# Substitutions in a minibinder against a Sphingobium carboxymuconolactone decarboxylase family protein

The target was a carboxymuconolactone decarboxylase family protein from Sphingobium: MHTQLNWMDAQPAAAKAMMALEGAVLKGAIEKPLAELVRMRVSQMNGCAFCMDMHSHDMIKAGENPQRIFVLSGWRDSPVFSGRERAALAWAEAMTSLASGHPDAAAHEALDAHFTDAEKVELTLLIVTINGWNRFGVGFGMVHPLRN

The starting minibinder was: DEEERERIEKAIERAREVVEEFAKDNDPDEVVEELADMILDLFREFPGNTGYIFFEFFDILREVLYPRR

Co-folded model of the target and the binder:
């Protein structure tokens, strides 16, 4: 019982803007399994339980290997992520934690090796958008459903 | 309660049907705006269920508008 503000009702224009960003992300070429890994990892970093519940549920429903979800926050030490996935995760972490530092040369080189210029921008929009959802979810106390 | 859950589920299914029909003849961007309006109306009707309704919003969006991603 910690719903503090129904932000979508309080200012519908904000909800519509976020939904439009989401629509733009879905039009892009970034494959759905990779996008969900990025959404889940960013949500973990931002501590958005609502978003973590939603994206982990969606990943399982889509056939994702649960092991990959369980070890995602430790992806650097895990062999279950491809080079393309590792490049995206590194970029997502750097772009989420900008106050702690900016992306380094290795992050840029990994992106160059695995993504076209259009895909780099699409990936960045995905990261911006999930960070936005996380901020509303955390800031205004969105609560995930109970699963049982 | 169980009766309210059933009403919510029926309202969500009706929203999905309307969006599916609307999507046949409209731009994806227009469908996103229509879905957003419908979900906001559901939040007002069922204020204690925002998380559940929001969850279903993304299912509708992904399955109806971009099924091949």
């Amino acid at each position: 019982m910690h719903t503090q503000l129904n932000w979508m009702d309080a200012q519908p224009a904000a909800a519509k803007a976020m939904m439009a960003l989401e629509g733009a992300v879905l039009k892009g070429a970034i494959e759905k399994p990779l996008a969900e890994l990025v959404r889940m990892r960013v949500s973990q970093m931002n501590g958005c339980a609502f978003c973590m519940d939603m994206h982990s549920h969606d990943m399982i429903k889509a056939g994702e290997n649960p092991q990959r979800i369980f070890v995602l926050s430790g992806w650097r030490d895990s062999p279950v992520f491809s080079g393309r996935e590792r490049a995206a995760l590194a970029w997502a972490e750097a772009m989420t934690s900008l106050a702690s530092g900016h992306p380094d040369a290795a992050a840029h080189e990994a992106l160059d090796a695995h993504f076209t210029d259009a895909e780099k921008v699409e990936l960045t929009l995905l990261i911006v958008t999930i960070n936005g959802w996380n901020r509303f979810g955390v800031g205004f106390g969105m609560v995930h459903p109970l699963r049982n | 309660d169980e009766e309210e859950r059933e009403r919510i589920e029926k309202a969500i299914e009706r929203a999905r049907e309307v969006v599916e029909e609307f999507a046949k003849d409209n731009d994806p961007d227009e469908v996103v705006e229509e879905l957003a309006d419908m979900i906001l109306d559901l939040f007002r009707e069922f204020p204690g269920n925002t998380g559940y309704i929001f969850f279903e919003f993304f299912d509708i969006l992904r399955e109806v508008l971009y099924p091949r991603r």

All structures and outcomes were computed, and none was measured experimentally.

## Round 1: Asp29Tyr, Val32Tyr, Tyr66Leu, Arg69Phe

This variant was predicted to engage the target less strongly than the starting design, which remained the running best. Originally, binder Asp29 paired with target Lys27, Val32 lay against target Met19, and Tyr66 covered target Leu26 and Lys27. The variant could not be placed reliably, so its contacts offered no explanation.

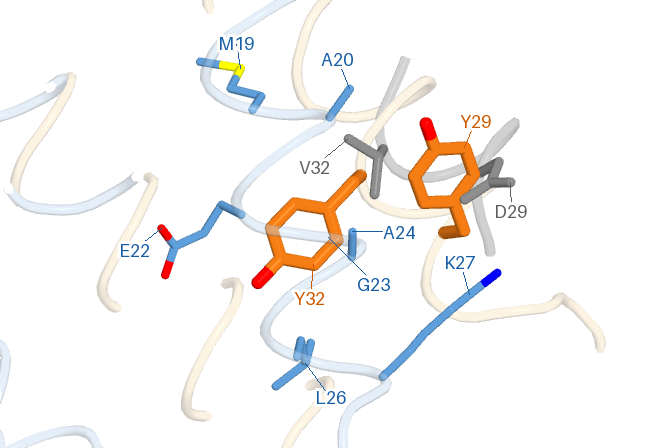
Val32Tyr and Asp29Tyr near target Met19, Gly23 and Lys27, with old side chains gray, new ones orange and target residues blue. Here and below, any dashes link polar atoms that lie close in one sampled model; the description keeps to bonds found in a majority of the models.

## Round 2: Ile39Met, Gly51Phe, Arg62His

These substitutions gave a far tighter predicted binder and were carried forward. Unlike the isoleucine, Met39 reached target Ala15 and Met19. Phe51 put a ring against target Asn6, Trp7, Met8 and Met142, where glycine had offered no side chain. His62 gave up the arginine's salt bridges to target Glu36 and Asp58, but hydrogen-bonded to Glu22 and removed a positive charge near target Arg39. Both added burial and reduced repulsion may have helped.

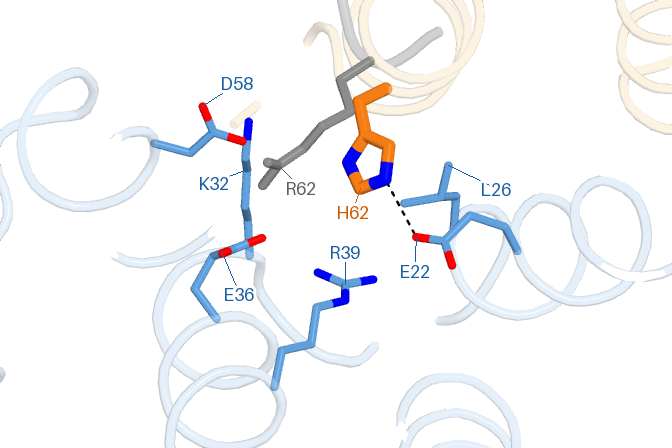
Arg62His among target Glu22, Leu26, Glu36, Arg39 and Asp58.

## Round 3: Val32Thr

With Val32Thr, predicted binding improved, giving a new running best. Both side chains rested on target Gly23 from binder helix 2, while binder Phe55 gained contact with target Phe50 and Met142. Threonine keeps valine's branching and adds polarity, but the local contacts did not explain the gain.

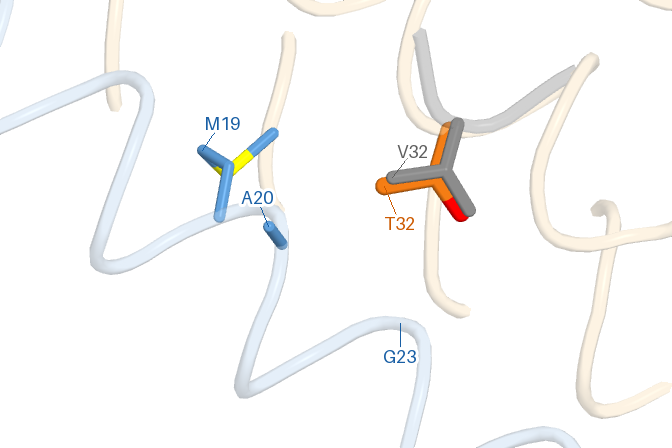
Val32Thr beside target Met19, Ala20 and Gly23.

## Round 4: Arg44Lys

Arg44Lys made no appreciable difference to modelled binding and was not kept. Neither basic side chain held a lasting contact with the target. Binder Arg69 gained hydrogen bonds to the backbone of target Gly28 and Ile30, without evident benefit.

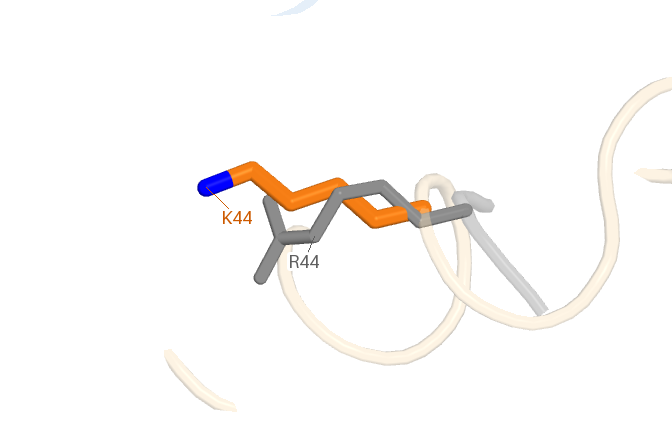
Arg44Lys, with no target residue near enough to draw.

## Round 5: Thr32Met, Phe55Ser, His62Ile, Tyr66Glu

This variant was predicted to engage the target far less strongly than the running best and was dropped. Ser55 kept only target Met54 from the phenylalanine's hydrophobic patch, and Ile62 could not hydrogen-bond to target Glu22. Glu66 formed a salt bridge with target Lys32 but left Leu26, while Met32 added target Met19. The losses apparently outweighed the gains, though no single substitution could be blamed.

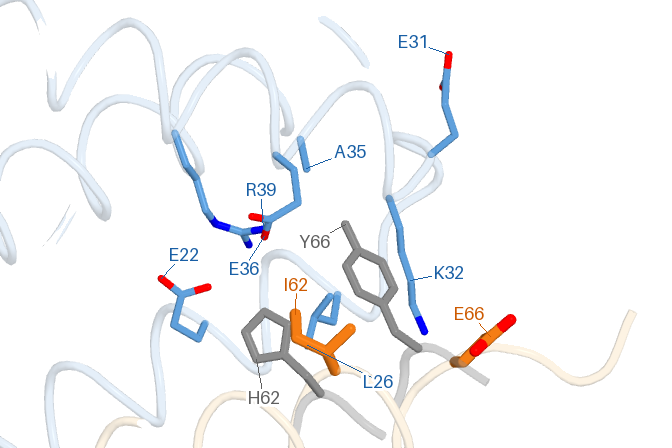
His62Ile and Tyr66Glu near target Glu22, Leu26 and Lys32.

## Round 6: Phe55Ala, Phe58Asn, Asp59Ser

These helix 3 substitutions left predicted affinity on par with the running best and were not adopted. Ala55 retained only target Met54, and Asn58 lost the ring's packing against target Glu22, Met54 and Trp133. Ser59, however, removed a negative charge beside target Asp58, which may have offset the lost packing.

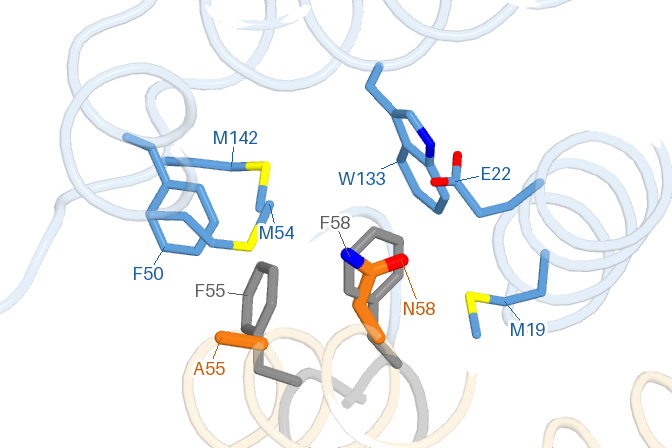
Phe58Asn and Phe55Ala with target Glu22, Phe50, Met54, Trp133 and Met142.

## Round 7: Gly48Glu, Thr50Pro, Phe55Ala

With these substitutions, computed binding weakened, and the running best stood. Binder Thr50, at the start of helix 3, had hydrogen-bonded to target Asn6 and Asp9; proline, lacking a donor, merely leaned on Asn6. Glu48 found no stable partner, and Ala55 only grazed target Phe50 and Met54. Lost hydrogen bonding was one plausible cause.

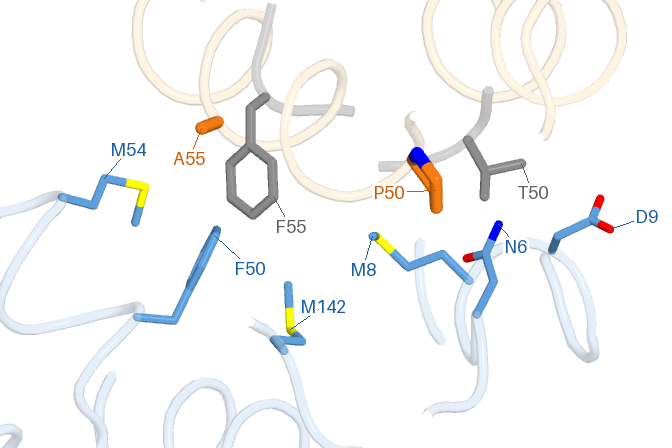
Thr50Pro and Phe55Ala near target Asn6, Asp9, Phe50 and Met54.

## Round 8: Leu35Glu, Phe43Tyr, Phe55Leu, Leu61Met

Together these made predicted binding much weaker and were discarded. Binder Phe43 had contacted target Met8, Phe55 the patch around target Met54, and Leu61 target Met19, Glu22 and Leu26. No dependable arrangement emerged for the variant. A charge at binder position 35, near the nonpolar target Met19, might have been costly, but that remained conjecture.

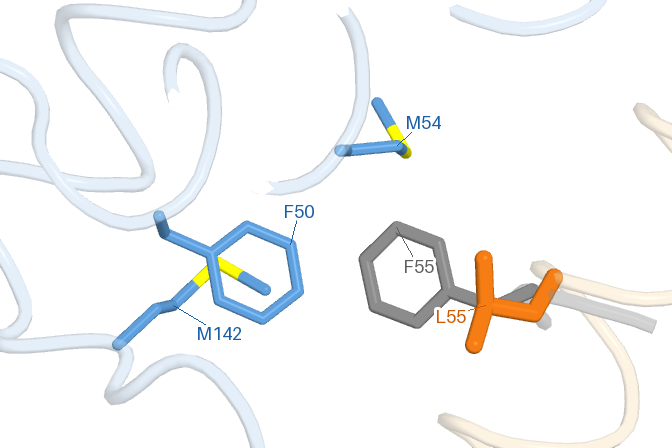
Phe55Leu laid onto the earlier design's pose, beside target Phe50, Met54 and Met142.

## Round 9: Thr50Pro

The Thr50Pro variant was predicted to engage the target far less strongly than the running best and was set aside. The hydrogen bonds to target Asn6 and Asp9 vanished, the binder shifted, and its Phe51 left Asn6. Threonine probably helped position this end of the helix, although proline's backbone constraints could also have mattered. The contacts left unclear why round 7 suffered less.

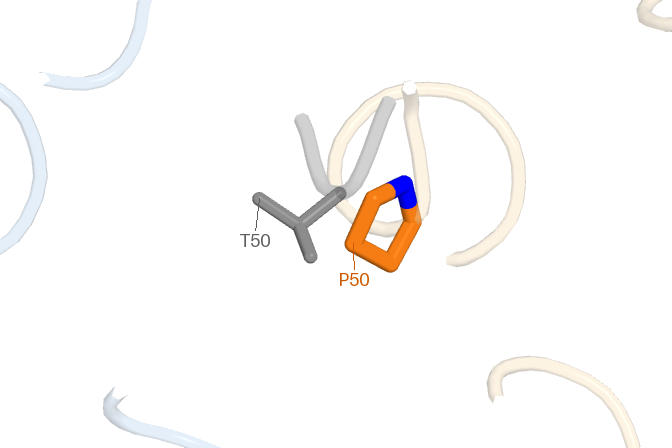
Thr50Pro with the old binder laid onto the new pose and no target residue near enough to draw.

## Round 10: Phe58Asn

Phe58Asn gave a looser predicted binder and was not kept. The ring had lain against target Glu22, Met54 and Trp133, whereas the small polar amide only brushed Met19 and Glu22. This suggested that the site rewarded hydrophobic bulk, and that the accompanying substitutions had compensated in round 6.

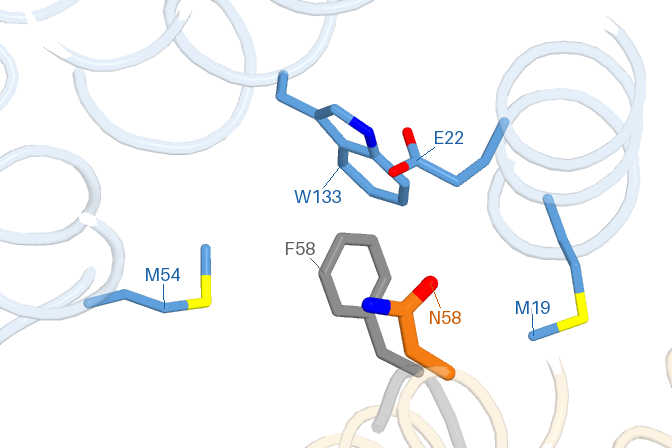
Phe58Asn among target Met19, Glu22, Met54 and Trp133.

## Round 11: Arg44Lys, Phe58Asn, Ile60Thr

With this combination, modelled binding weakened sharply, leaving the running best unchanged. Asn58 again lost the aromatic packing, while binder positions 44 and 60 had no persistent target contact before or after. The interface did not explain the larger drop; Thr60 may have disturbed the binder's own packing.

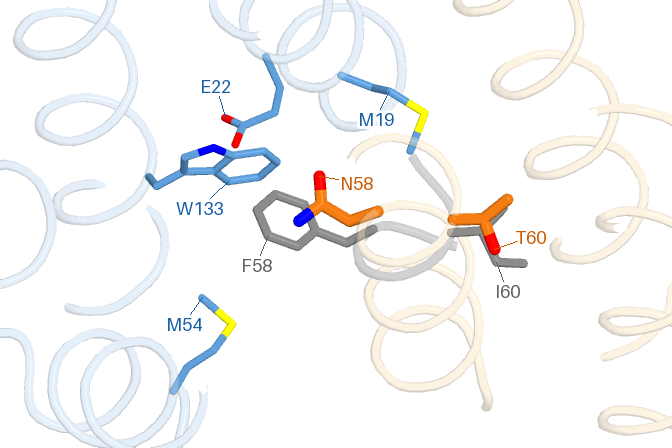
Phe58Asn and Ile60Thr with target Met19, Glu22, Met54 and Trp133.

## Round 12: Phe43Ile, Arg44Lys, Phe55Ala

These substitutions made predicted binding stronger and were carried forward. Ile43 kept target Met8 and added Asp9, which Lys44 just reached, while Ala55 surrendered most of the ring's contacts. Binder Pro47 gained a backbone hydrogen bond to target Asn6, and binder Thr50 settled against Asn6 while releasing Asp9. A better fit around Asn6 may have contributed; evidently the Phe55 ring and the Asp9 hydrogen bond were dispensable here.

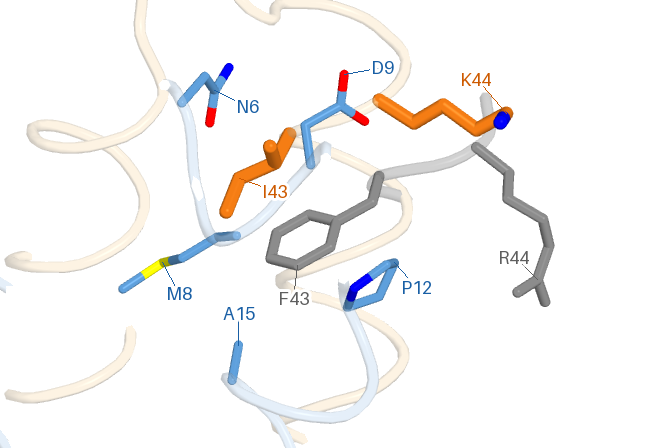
Phe43Ile and Arg44Lys near target Asn6, Met8, Asp9 and Pro12.

## Round 13: Asp27Thr, Gly48Glu, Asn49Tyr, Asp59Ser

This variant was predicted to engage the target more strongly and became the running best. Binder loop positions 27, 48 and 49 made no sustained target contact in either form. Binder Asp59 had paired with target Lys61 but sat close to target Asp58; serine only skimmed both. Relief of repulsion would fit round 6, although indirect loop effects could not be excluded.

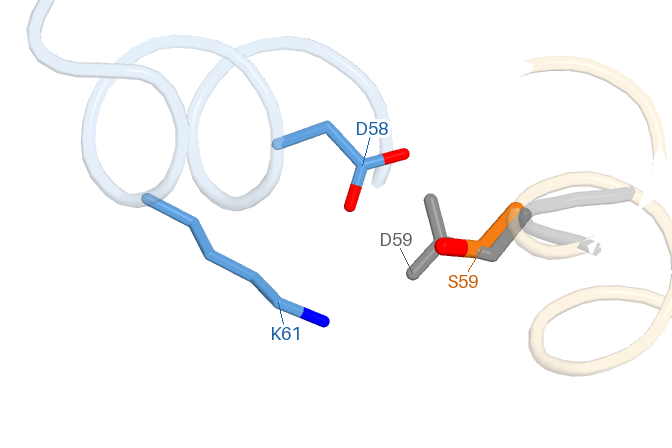
Asp59Ser beside target Asp58 and Lys61.

## Round 14: Phe54Leu

Phe54Leu yielded a looser binder in the prediction and was dropped. Leucine still met target Met8, Phe50, Met54 and Trp133 but no longer reached Met142, and binder Thr50 lost packing against target Asn6 and Met8. The larger, flat ring probably filled this methionine-rich, aromatic pocket better.

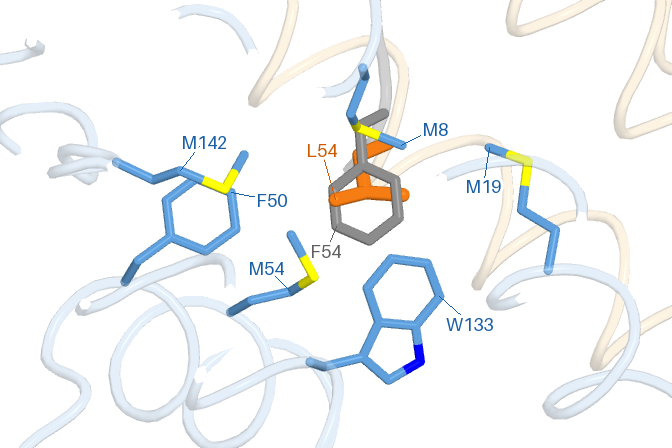
Phe54Leu among target Met8, Phe50, Met54, Trp133 and Met142.

## Round 15: Phe57Ile

With Phe57Ile, computed binding held steady, and the running best stayed. The phenylalanine had no consistent target contact and isoleucine only grazed target Met19, so this helix 3 position appeared peripheral.

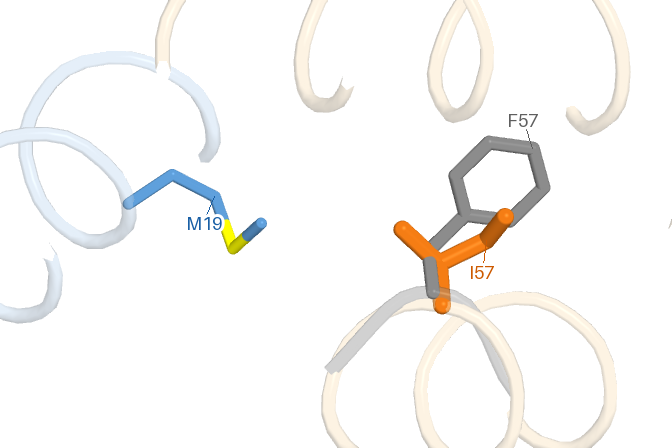
Phe57Ile near target Met19.

## Round 16: Glu33Leu, Ala36Phe, Ser59Asn

These substitutions made predicted binding far weaker and were discarded. Leu33 lost the salt bridge to target Lys16. Phe36 spread over target Ala15, Lys16 and Met19, while binder Asp37 and Leu40 also lost their hold on Lys16. Asn59 scarcely met target Asp58. The added hydrophobic surface apparently could not replace the charge pairing, and the ring may have crowded its neighbours.

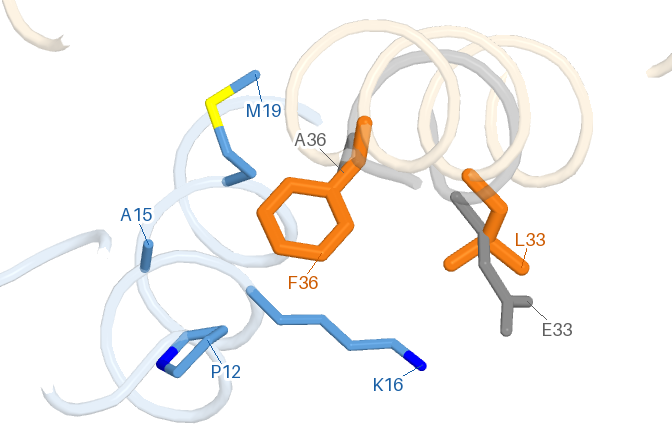
Ala36Phe and Glu33Leu with target Pro12, Ala15, Lys16 and Met19.

## Round 17: Phe54Met, Leu61Arg, His62Asn

This variant was predicted to engage the target far less strongly than the running best and was not kept. The new methionine missed target Met54 and Met142, and Asn62 lost the hydrogen bond to target Glu22. Arg61 still lay on target Glu22 and Leu26, but the binder shifted, and its Pro28 and Ile43 lost their contacts. Disturbing several helix 3 anchors together probably unseated it.

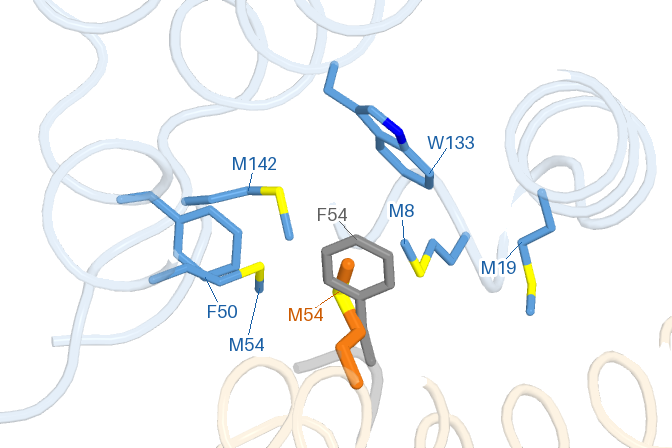
Phe54Met among target Met8, Phe50, Met54, Trp133 and Met142.

## The best design and what the predictions favored

The round 13 design was best overall, with far stronger predicted binding than the start. It carried Asp27Thr, Val32Thr, Ile39Met, Phe43Ile, Arg44Lys, Gly48Glu, Asn49Tyr, Gly51Phe, Phe55Ala, Asp59Ser and Arg62His.

Its sequence was: DEEERERIEKAIERAREVVEEFAKDNTPDEVTEELADMMLDLIKEFPEYTFYIFAEFFSILHEVLYPRR

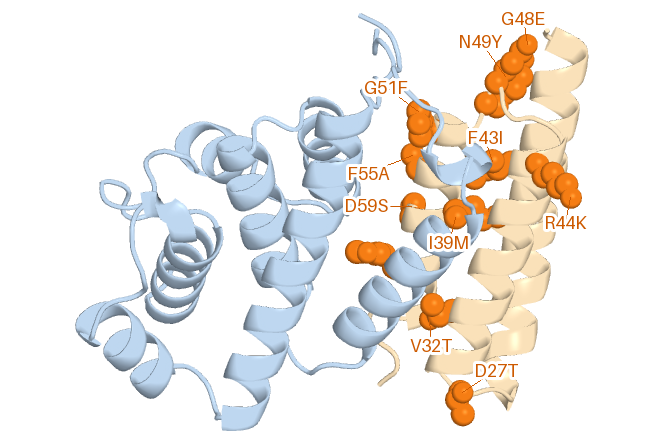
The final complex, with the target pale blue, the binder pale orange and side chains differing from the start as orange spheres.

The predictions favored an aromatic face on binder helix 3, with Phe51, Phe54 and Phe58 covering target Trp7, Met8, Phe50, Met54, Trp133 and Met142. Single substitutions supported the rings at 54 and 58, whereas Phe51 arrived in a group and alanine sufficed at 55. Hydrogen bonds flanked this face, from binder Thr50 to target Asn6 and from binder His62 to target Glu22, and binder Leu61, Leu65 and Tyr66 covered target Leu26.

On helix 2, the favored design placed acidic Glu33 and Asp37 against target Lys16, and Asp29 against target Lys27. It had threonine at 32, nonpolar Ala36 and Met39 on target Met19, and Ile43 on target Met8.

The predictions argued against proline at binder position 50, leucine at 54 and asparagine at 58. Less certainly, because those substitutions came in groups, they disfavored trading the salt bridges to target Lys16 for hydrophobic bulk, or leaving like charges beside target Arg39 and Asp58.